# Designing an antibody Fv against a DUF538 protein

The target, a DUF538 domain-containing protein from rosids: MQKAAAAKRLLTKELKSKAEVYHGDKVCREKFCLLLAEKGLPEGLLRIENIEEYGYVKEIGFVWLKLEKKKEHRFDNIVVCYDSIVTAYVEPNKIKNLTGVKAKEFLVWFTLNEICVRSPPEGSIITFKSFVGLSMSFPFSFFKPT

The starting Fv, numbered sequentially along each chain: VH: QVQLQESGAEVMKPGASVKISCKATGYSIGLLALEWMKQRPGGGLEYIGEIAPLEGETYYNEKFKGKATFTADTSSNTAYMQLSSLTSEDSAVYYCARLTSGYGYWGQGTTLTVSS VL: DIELTQSPATLSVTPGDSVSLSCRASQSVRHSLHWYQQKSHEPPRLLIKYISYRESGIPSRFSGSGSGTDFTLSINSVETEDFGMYFCGQGRQLPRTFGGGTKLEIK

The predicted pose of the binder on its target:
């Protein structure tokens, strides 16, 4: 934990100098949703208001979102909570090293570390994974834009 | 691989209490809500409720409030269900399971027989 | 509570036949309808989750369909190991509920 946080800070300084940075809810939402679509991820993952800042370092796929305050949104049976600062690395069909997001179904909270999409013959599945190997899997359609 | 191992069959007299255990292997129960089900002979499945062991939160189906009590011991990776004031209506197979969030893990079942 | 009604109660078939089992919900369960198989003296086994997604290791002859309140489990070319009980179950809301089951038996 301490070692990873220190490495993240050092990488963030260097990577922020190379980042595309956007401000304002409309632009941030538009640009982040375009990135998700480009990477095969559901655009509906970001259903929150008042995004203050979005940063993207294309070379390595690093992203951050700064929100006005903590937010939450219900996707069917699942409540997803976003901290005021969310960071991750985005690659095709996958979000890795996710920070600042947790989800709840019924009694159980999951702190998300990874989100991935798989496409078995029955249809696409999105999986939320925690640091400790716990995962949640749902039809991709849960998160399609409406 | 995840497995749920329940305690063995029980034969009890009316009015007694029984405690059924469910030990998880291959995974920490602090990370799962463990669910409990009842199945009478020839009958369908009834959901009793669930426990989130780390948070200590429980949910009980209204039909089983006062009948079932859930506890857990994360250090032994074991969940427990106590059934109190037993009657012949409590004779059934009891399962622990994890079904929420796309899972399909079931214990092998614990047969409870309550006879006078 | 969401009530699940399964029909028929019993299906008598010969191996090689194709069958459909019905599950109807008293109110919408959205995507959260799952199918389980239970053989004598065994716990239930998850077959199909979220209406149509086969669990790992389940043969492709099993398929699920439906939406909202009306759901179907289909078995193409029934095999001898398929005989047993089939339950639908909903995870839309607590308390979780199950259908009364359909018994698939040899004719």
């Amino acid at each position: 934990m301490q070692k990873a946080a220190a490495a993240k800070r050092l990488l963030t300084k260097e990577l922020k100098s190379k980042a595309e940075v956007y401000h304002g809810d409309k632009v941030c939402r538009e640009k982040f949703c375009l990135l998700l679509a480009e990477k095969g991820l559901p655009e509906g993952l970001l259903r929150i208001e008042n995004i203050e800042e979005y940063g993207y370092v294309k070379e390595i796929g690093f992203v951050w979102l700064k929100l006005e305050k903590k937010k939450e949104h219900r996707f069917d049976n699942i409540v997803v909570c976003y901290d005021s600062i969310v960071t991750a690395y985005v690659e095709p069909n996958k979000i890795k090293n996710l920070t600042g997001v947790k989800a709840k179904e019924f009694l159980v909270w999951f702190t998300l570390n990874e989100i991935c999409v798989r496409s078995p013959p029955e249809g696409s599945i999105i999986t939320f994974k925690s640091f400790v190997g716990l995962s949640m899997s749902f039809p991709f359609s849960f998160f399609k834009p409406t | 691989q995840v497995q749920l191992q329940e305690s063995g069959a029980e034969v009890m007299k009316p009015g007694a209490s029984v405690k059924i255990s469910c030990k998880a292997t291959g995974y920490s129960i602090g990370l799962l809500a463990l669910e409990w089900m009842k199945q009478r002979p020839g009958g369908g499945l009834e959901y009793i409720g669930e426990i989130a062991p780390l948070e200590g939160e429980t949910y009980y189906n209204e039909k089983f409030k006062g009948k079932a009590t859930f506890t857990a011991d994360t250090s032994s990776n074991t969940a427990y269900m106590q059934l109190s004031s037993l009657t012949s209506e409590d004779s059934a197979v009891y399962y622990c399971a994890r079904l929420t969030s796309g899972y399909g893990y079931w214990g092998q079942g614990t047969t409870l027989t309550v006879s006078s | 509570d969401i009530e699940l009604t399964q029909s028929p109660a019993t299906l008598s078939v010969t191996p090689g036949d194709s069958v459909s089992l019905s599950c109807r919900a008293s109110q919408s369960v959205r995507h959260s309808l799952h199918w389980y198989q239970q053989k004598s003296h065994e716990p239930p086994r998850l077959l199909i989750k979220y209406i149509s997604y086969r669990e790992s290791g389940i043969p492709s002859r099993f398929s699920g369909s439906g939406s909202g309140t009306d759901f179907t489990l289909s078995i193409n070319s029934v095999e001898t190991e398929d005989f047993g009980m089939y339950f639908c179950g909903q995870g839309r809301q607590l308390p979780r509920t199950f259908g009364g089951g359909t018994k698939l038996e040899i004719k």

Every structure and binding effect here is a computer prediction rather than a measurement.

## 1. What do VH Y103S and VL L94G do?

In the starting design, our first parent, VH Y103 hydrogen-bonds to the backbone of target S135, and VL L94 rests against target F106.

Computed binding drops sharply, with no reliable pose, so the parent stays. Serine may be too short for that bond, and glycine has no side chain to offer F106.

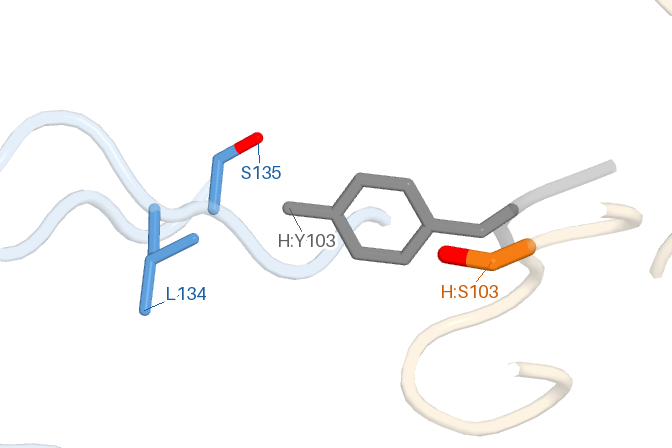
VH Y103S near target L134 and S135, with the old side chain gray, the new one orange and target residues blue. The close-ups each come from a single predicted structure, whose polar contacts are dashed; the description keeps to bonds found in a majority of the models.

## 2. How do VH A52K, VH E57D and VL L94V fare?

VH A52 lies against target L107, which VH E57 only grazes. VL L94 contacts target F106.

Predicted binding is greatly reduced, and the candidate is dropped. No dependable complex emerges, though a long, charged lysine plausibly fits badly where alanine meets L107.

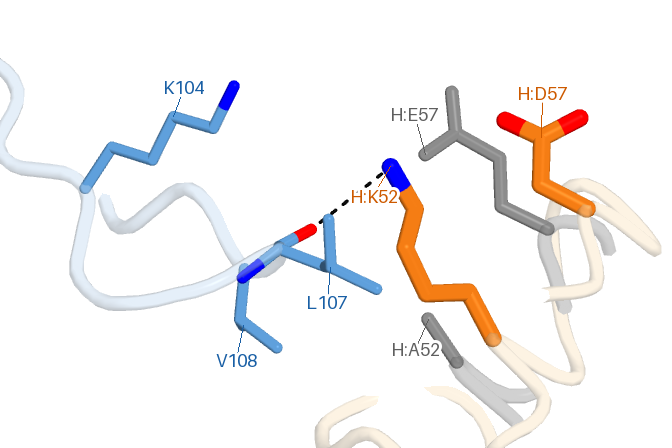
VH A52K and E57D near target K104, L107 and V108.

## 3. What follows from VH L31M and S101R?

VH L31 contacts target L134. VH S101 hydrogen-bonds to target E105 through both backbone and side chain, and touches target M136.

The parent stays, as computed binding falls steeply and the pose becomes uncertain. Arginine might seem a natural partner for E105, but could be too large for the serine's place.

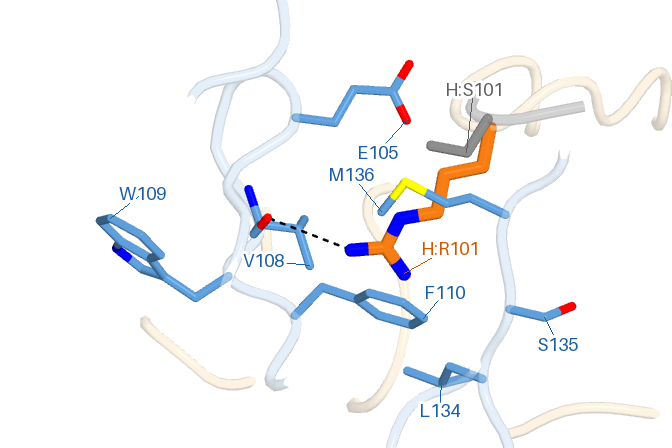
VH S101R among target E105, V108, W109, F110 and L134 to M136.

## 4. What about VH L54R and E57A?

VH L54 has no lasting target contact, and VH E57 just brushes target L107.

Computed binding goes up, making this candidate the parent. VH R54 and its unchanged neighbor E55 both hydrogen-bond to the backbone of target W109, while VH A57 settles against L107. The pair probably helps by matching polar groups to exposed backbone and a nonpolar methyl to leucine.

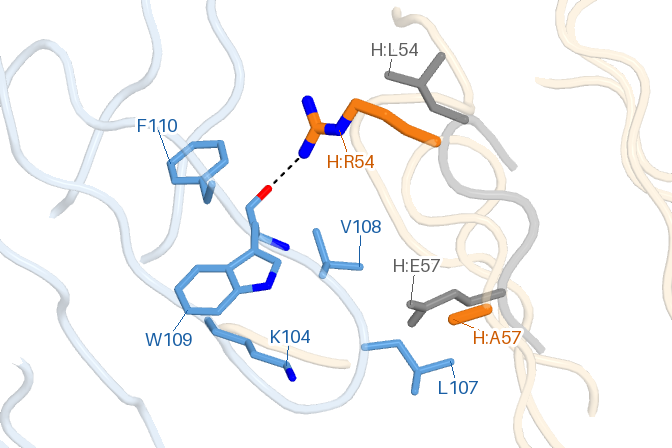
VH L54R and E57A near target K104, L107, V108, W109 and F110.

## 5. Do VL Y53L and R54S change anything?

VL Y53 contacts target E122, G123, I125 and P139 and hydrogen-bonds to the backbone of S124. VL R54 now only skims E122.

Predicted binding is essentially unchanged, so the parent is kept. VL L53 lies against target I125, S137, F138 and P139, and VL S54 makes no lasting contact. The new hydrophobic packing may offset the lost hydrogen bond.

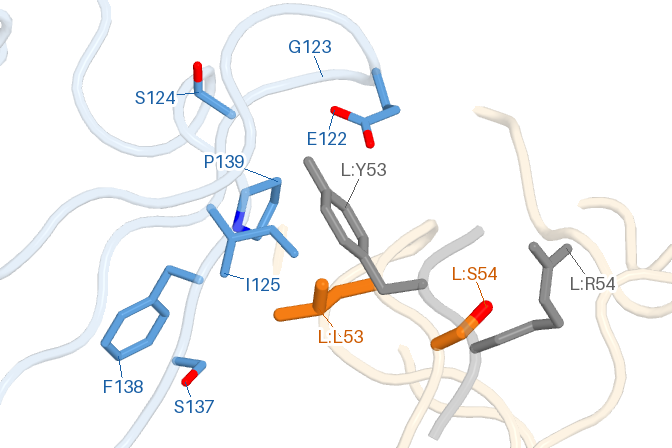
VL Y53L and R54S near target E122 to I125 and S137 to P139.

## 6. Where do VH R54E and S101A lead?

VH R54 bonds to the backbone of target W109. VH S101 hydrogen-bonds to target E105 and the S137 backbone, and touches M136 and F138.

Computed binding goes down, and neither substitution is kept. VH E54 loses hold of the target. VH A101 touches target F110 and M136 and retains its backbone bond to E105, but has no hydroxyl for the other. Losing hydrogen-bond donors at both positions is the likely cost.

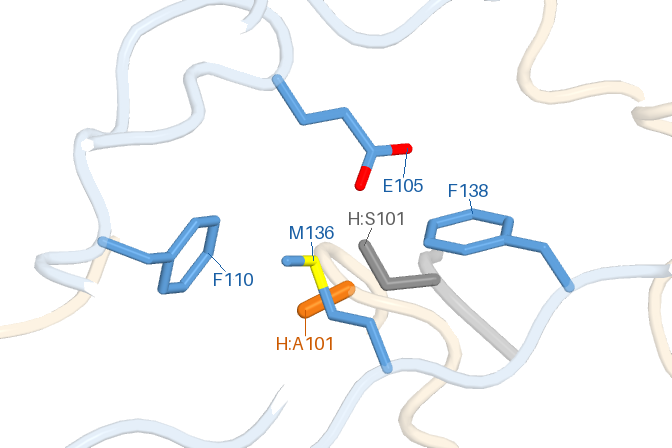
VH S101A near target E105, F110, M136 and F138.

## 7. What happens with VH E50P, VH E55D and VL R54Q?

VH E50 contacts target L107. VH E55 touches target V108 and bonds to the W109 backbone, while VL R54 grazes target E122.

Predicted binding is reduced, leaving the parent in place. VH P50 and VL Q54 make much the same contacts as before, but VH D55 loses both of its own. Aspartate, one carbon shorter, probably cannot reach, although proline may also strain the chain.

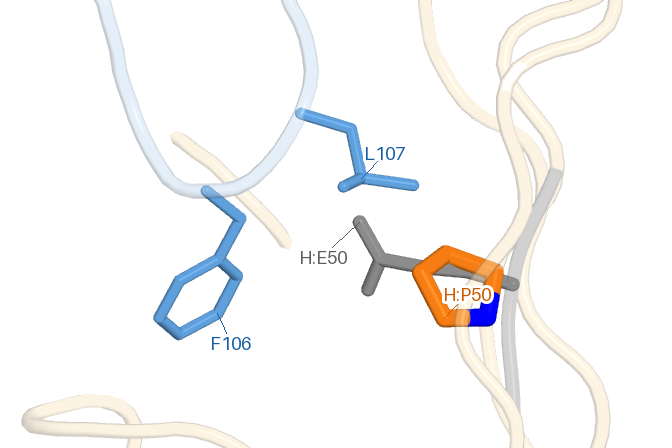
VH E50P near target F106 and L107.

## 8. What is the effect of VH E50Q, VL S52G and VL Y53S?

VH E50 touches target L107, VL S52 brushes target E122, and VL Y53 spans target E122 to I125 and P139.

Computed binding holds about level, and the parent stays. VH Q50 still meets L107, VL G52 loses contact, and VL S53 only skims P139. The tyrosine seems dispensable, though a new hydrogen bond from VL S32 to target D76 may compensate.

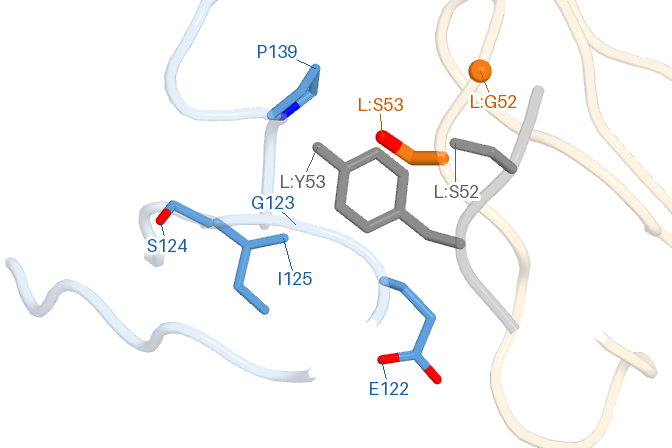
VL Y53S and S52G near target E122 to I125 and P139.

## 9. How do VH L32S and VL Y53L work together?

VH L32 rests on target L134, and VL Y53 covers target E122 to I125 and P139.

Predicted binding is improved, and this becomes the parent. VH S32 only grazes target V108, VL L53 again meets target I125 and S137 to P139, and VL H31 and R92 gain packing against target D76. Since Y53L was neutral alongside VL R54S, either L32S contributes here or R54S hid a benefit there. The contacts do not settle which.

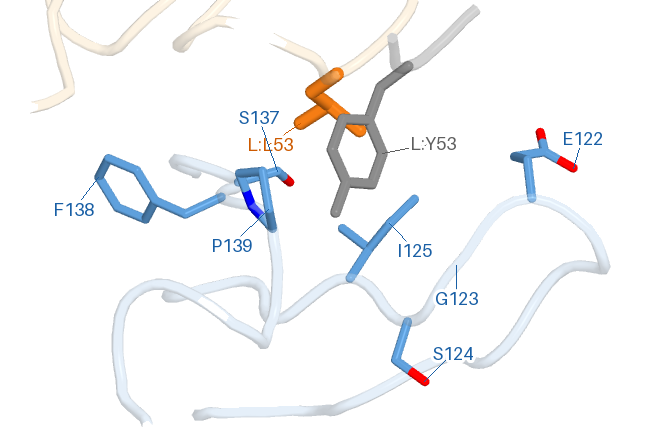
VL Y53L near target E122 to I125 and S137 to P139.

## 10. What comes of VL Y50M and S52F?

VL Y50 sits against target F138 and F142, while VL S52 lightly touches target P139.

The candidate is set aside because computed binding goes down. VL M50 reaches both phenylalanines and VL F52 still only brushes P139, so the contacts offer little explanation. An aromatic ring may suit this pair better than a flexible methionine.

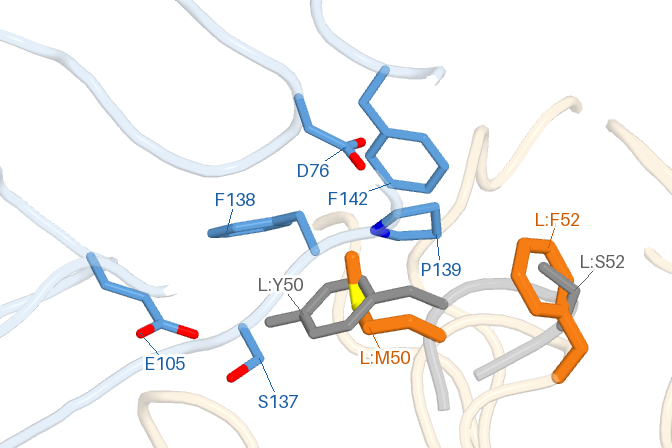
VL Y50M and S52F near target D76, E105, S137 to P139 and F142.

## 11. What do VH T100H, VL G91F and VL L94A bring?

VH T100 contacts target E105, the VL G91 backbone hydrogen-bonds to target N77, and VL L94 touches target F106.

Computed binding goes up, and all three pass into the new parent. VH H100 meets E105 and F106, VL F91 keeps the backbone bond while pressing on N77 and F106, and VL A94 still touches F106. VH E50 and Y59 now reach F106 too. Enclosing this hydrophobic ring probably helps, but no single substitution can take the credit.

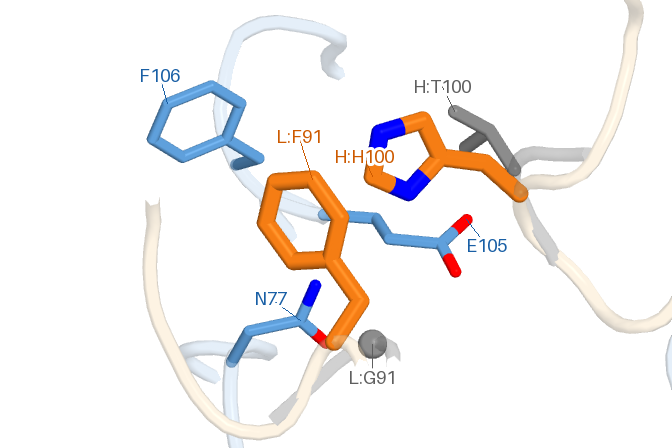
VL G91F and VH T100H near target N77, E105 and F106.

## 12. How about VH A33L, VL Y50G and VL R92E?

VH A33 grazes target V108, VL Y50 contacts target F138 and F142, and VL R92 lies against target D76.

Predicted binding is far weaker, with no trustworthy pose, and the parent stands. Glycine would uncover the phenylalanines, glutamate could repel D76, and leucine might crowd V108. Any of these could be responsible.

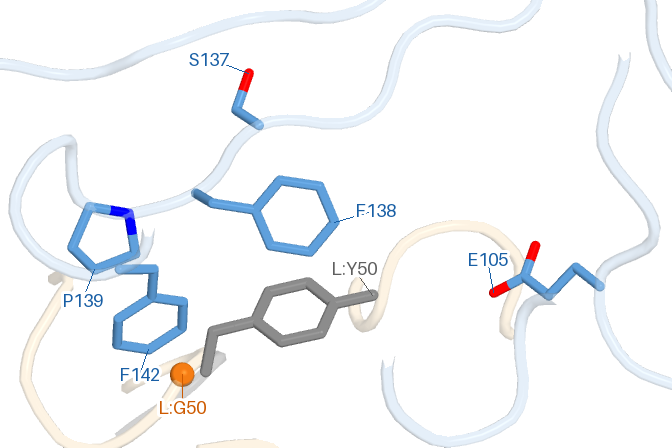
VL Y50G laid onto the parent's pose, near target E105, S137 to P139 and F142.

## 13. What results from VH Y59F and VL Y50L?

VH Y59 leans on target F106, and VL Y50 on target F138 and F142.

Computed binding declines, so both tyrosines stay. The new residues keep those partners, but VL H31 and S32 lose their backbone hydrogen bonds to target D76. Replacing VL Y50 may unsettle that neighboring loop, although the missing VH 59 hydroxyl could also matter.

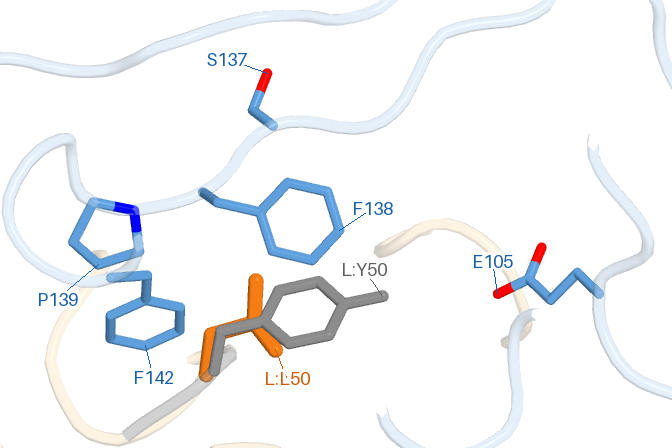
VL Y50L near target E105, S137 to P139 and F142.

## 14. Do VH Y59I and VL L53I make a difference?

VH Y59 contacts target F106, and VL L53 contacts target I125 and S137 to P139.

Predicted binding is sharply reduced, and the parent is retained. VL I53 has the same partners, but VH I59 shifts to target L107. VH E50 also leaves F106, and VL H31 loses target F75 and its backbone bond to D76. Uncovering F106 is a plausible cause, though isoleucine's branching could hurt at either position.

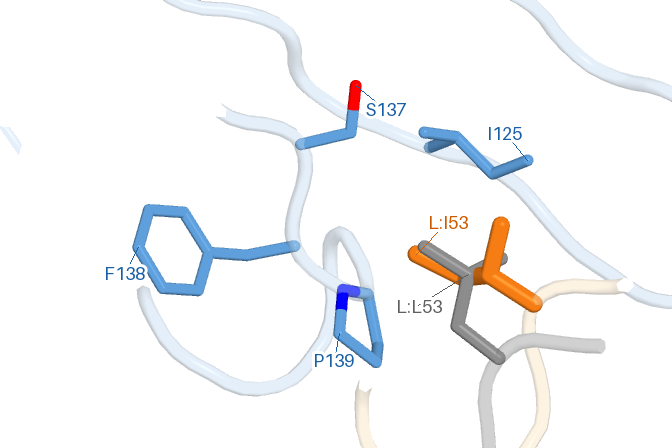
VL L53I near target I125 and S137 to P139.

## 15. How does the interface respond to VL Y50I and A94P?

VL Y50 touches target F138 and F142, and VL A94 touches target F106.

Down goes computed binding, and the parent carries on. Both replacements keep their partners, yet VL H31 and S32 again lose backbone bonds to target D76. The echo of Y50L suggests that tyrosine helps position this loop, though proline may contribute.

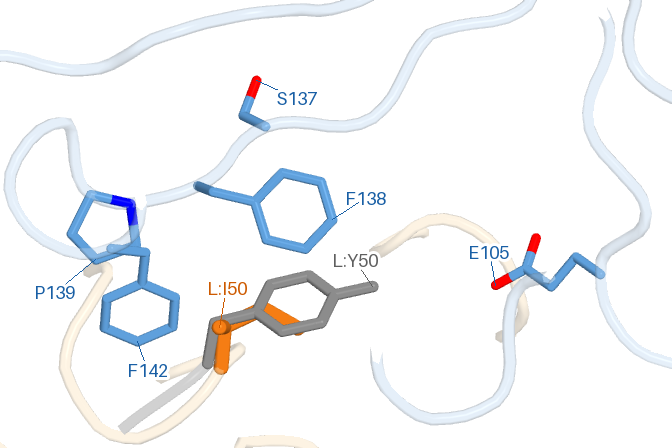
VL Y50I near target E105, S137 to P139 and F142.

## 16. What happens with VH A52R and A57V?

Both VH alanines sit against target L107.

A large fall in computed binding leaves the parent in place. VH R52 touches target L107 and V108, and VH V57 touches L107, but VH R54 and E55 lose their bonds to the target W109 backbone. The added bulk probably pushes the loop out of position.

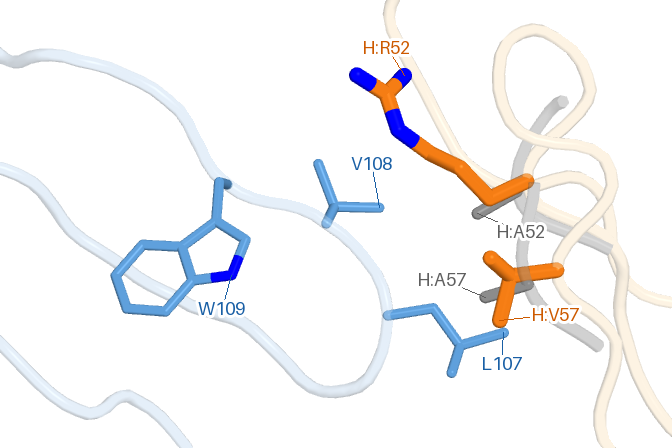
VH A52R and A57V near target L107, V108 and W109.

## 17. What do VH A52Y, VH T58I and VL H31W do?

VH A52 contacts target L107, which VH T58 grazes. VL H31 touches target F75, D76 and F142, bonding to D76 through backbone and side chain.

Predicted binding is reduced, and the candidate is not kept. VH Y52 touches target F106 to V108 and bonds to the E105 backbone, VH I58 still grazes L107, and VL R92 gains a salt bridge to D76. However, VL W31 loses the side-chain bond to D76, and VH R54 and E55 again release target W109. These losses seem to outweigh the gains.

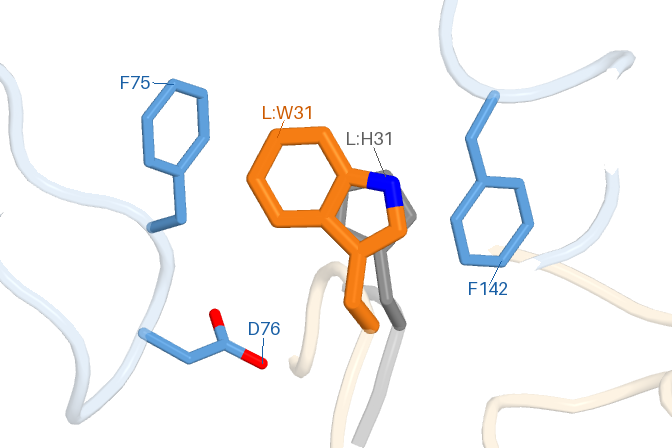
VL H31W near target F75, D76 and F142.

## The best design and what the target wants

Candidate 11 is the best overall, with a confidently modelled interface and predicted binding far above that of the start. It carries VH L32S, L54R, E57A and T100H, plus VL Y53L, G91F and L94A.

Its sequence: VH: QVQLQESGAEVMKPGASVKISCKATGYSIGLSALEWMKQRPGGGLEYIGEIAPREGATYYNEKFKGKATFTADTSSNTAYMQLSSLTSEDSAVYYCARLHSGYGYWGQGTTLTVSS VL: DIELTQSPATLSVTPGDSVSLSCRASQSVRHSLHWYQQKSHEPPRLLIKYISLRESGIPSRFSGSGSGTDFTLSINSVETEDFGMYFCGQFRQAPRTFGGGTKLEIK

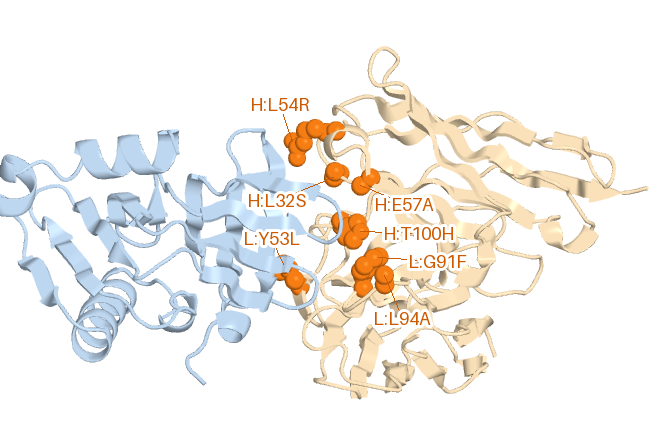
The whole final complex, target pale blue and binder pale orange, with side chains that differ from the start as orange spheres.

Substitutions always came in groups, so advice on single positions is inferred. The predictions favor surrounding target F106 with rings at VH Y59, VH H100 and VL F91, with VL A94 alongside. Beside target L107 they favor alanines at VH 52 and 57, apparently leaving VH R54 and E55 placed to bond with the target W109 backbone. Small, polar VH S101 suits target E105, and VH Y103 reaches the target S135 backbone.

On the target's hydrophobic patch, the predictions favor tyrosine at VL 50 against F138 and F142, and accept leucine at VL 53 against I125 and P139. Target D76 is best served by hydrogen bonds from VL H31 and S32, with VL R92 nearby.

The predictions argue against bulk at VH 52, an acid at VH 54, a shorter side chain at VH 55, and replacing VH S101 or VL Y50. They also disfavor gaining contacts at one position while breaking its neighbors' hydrogen bonds.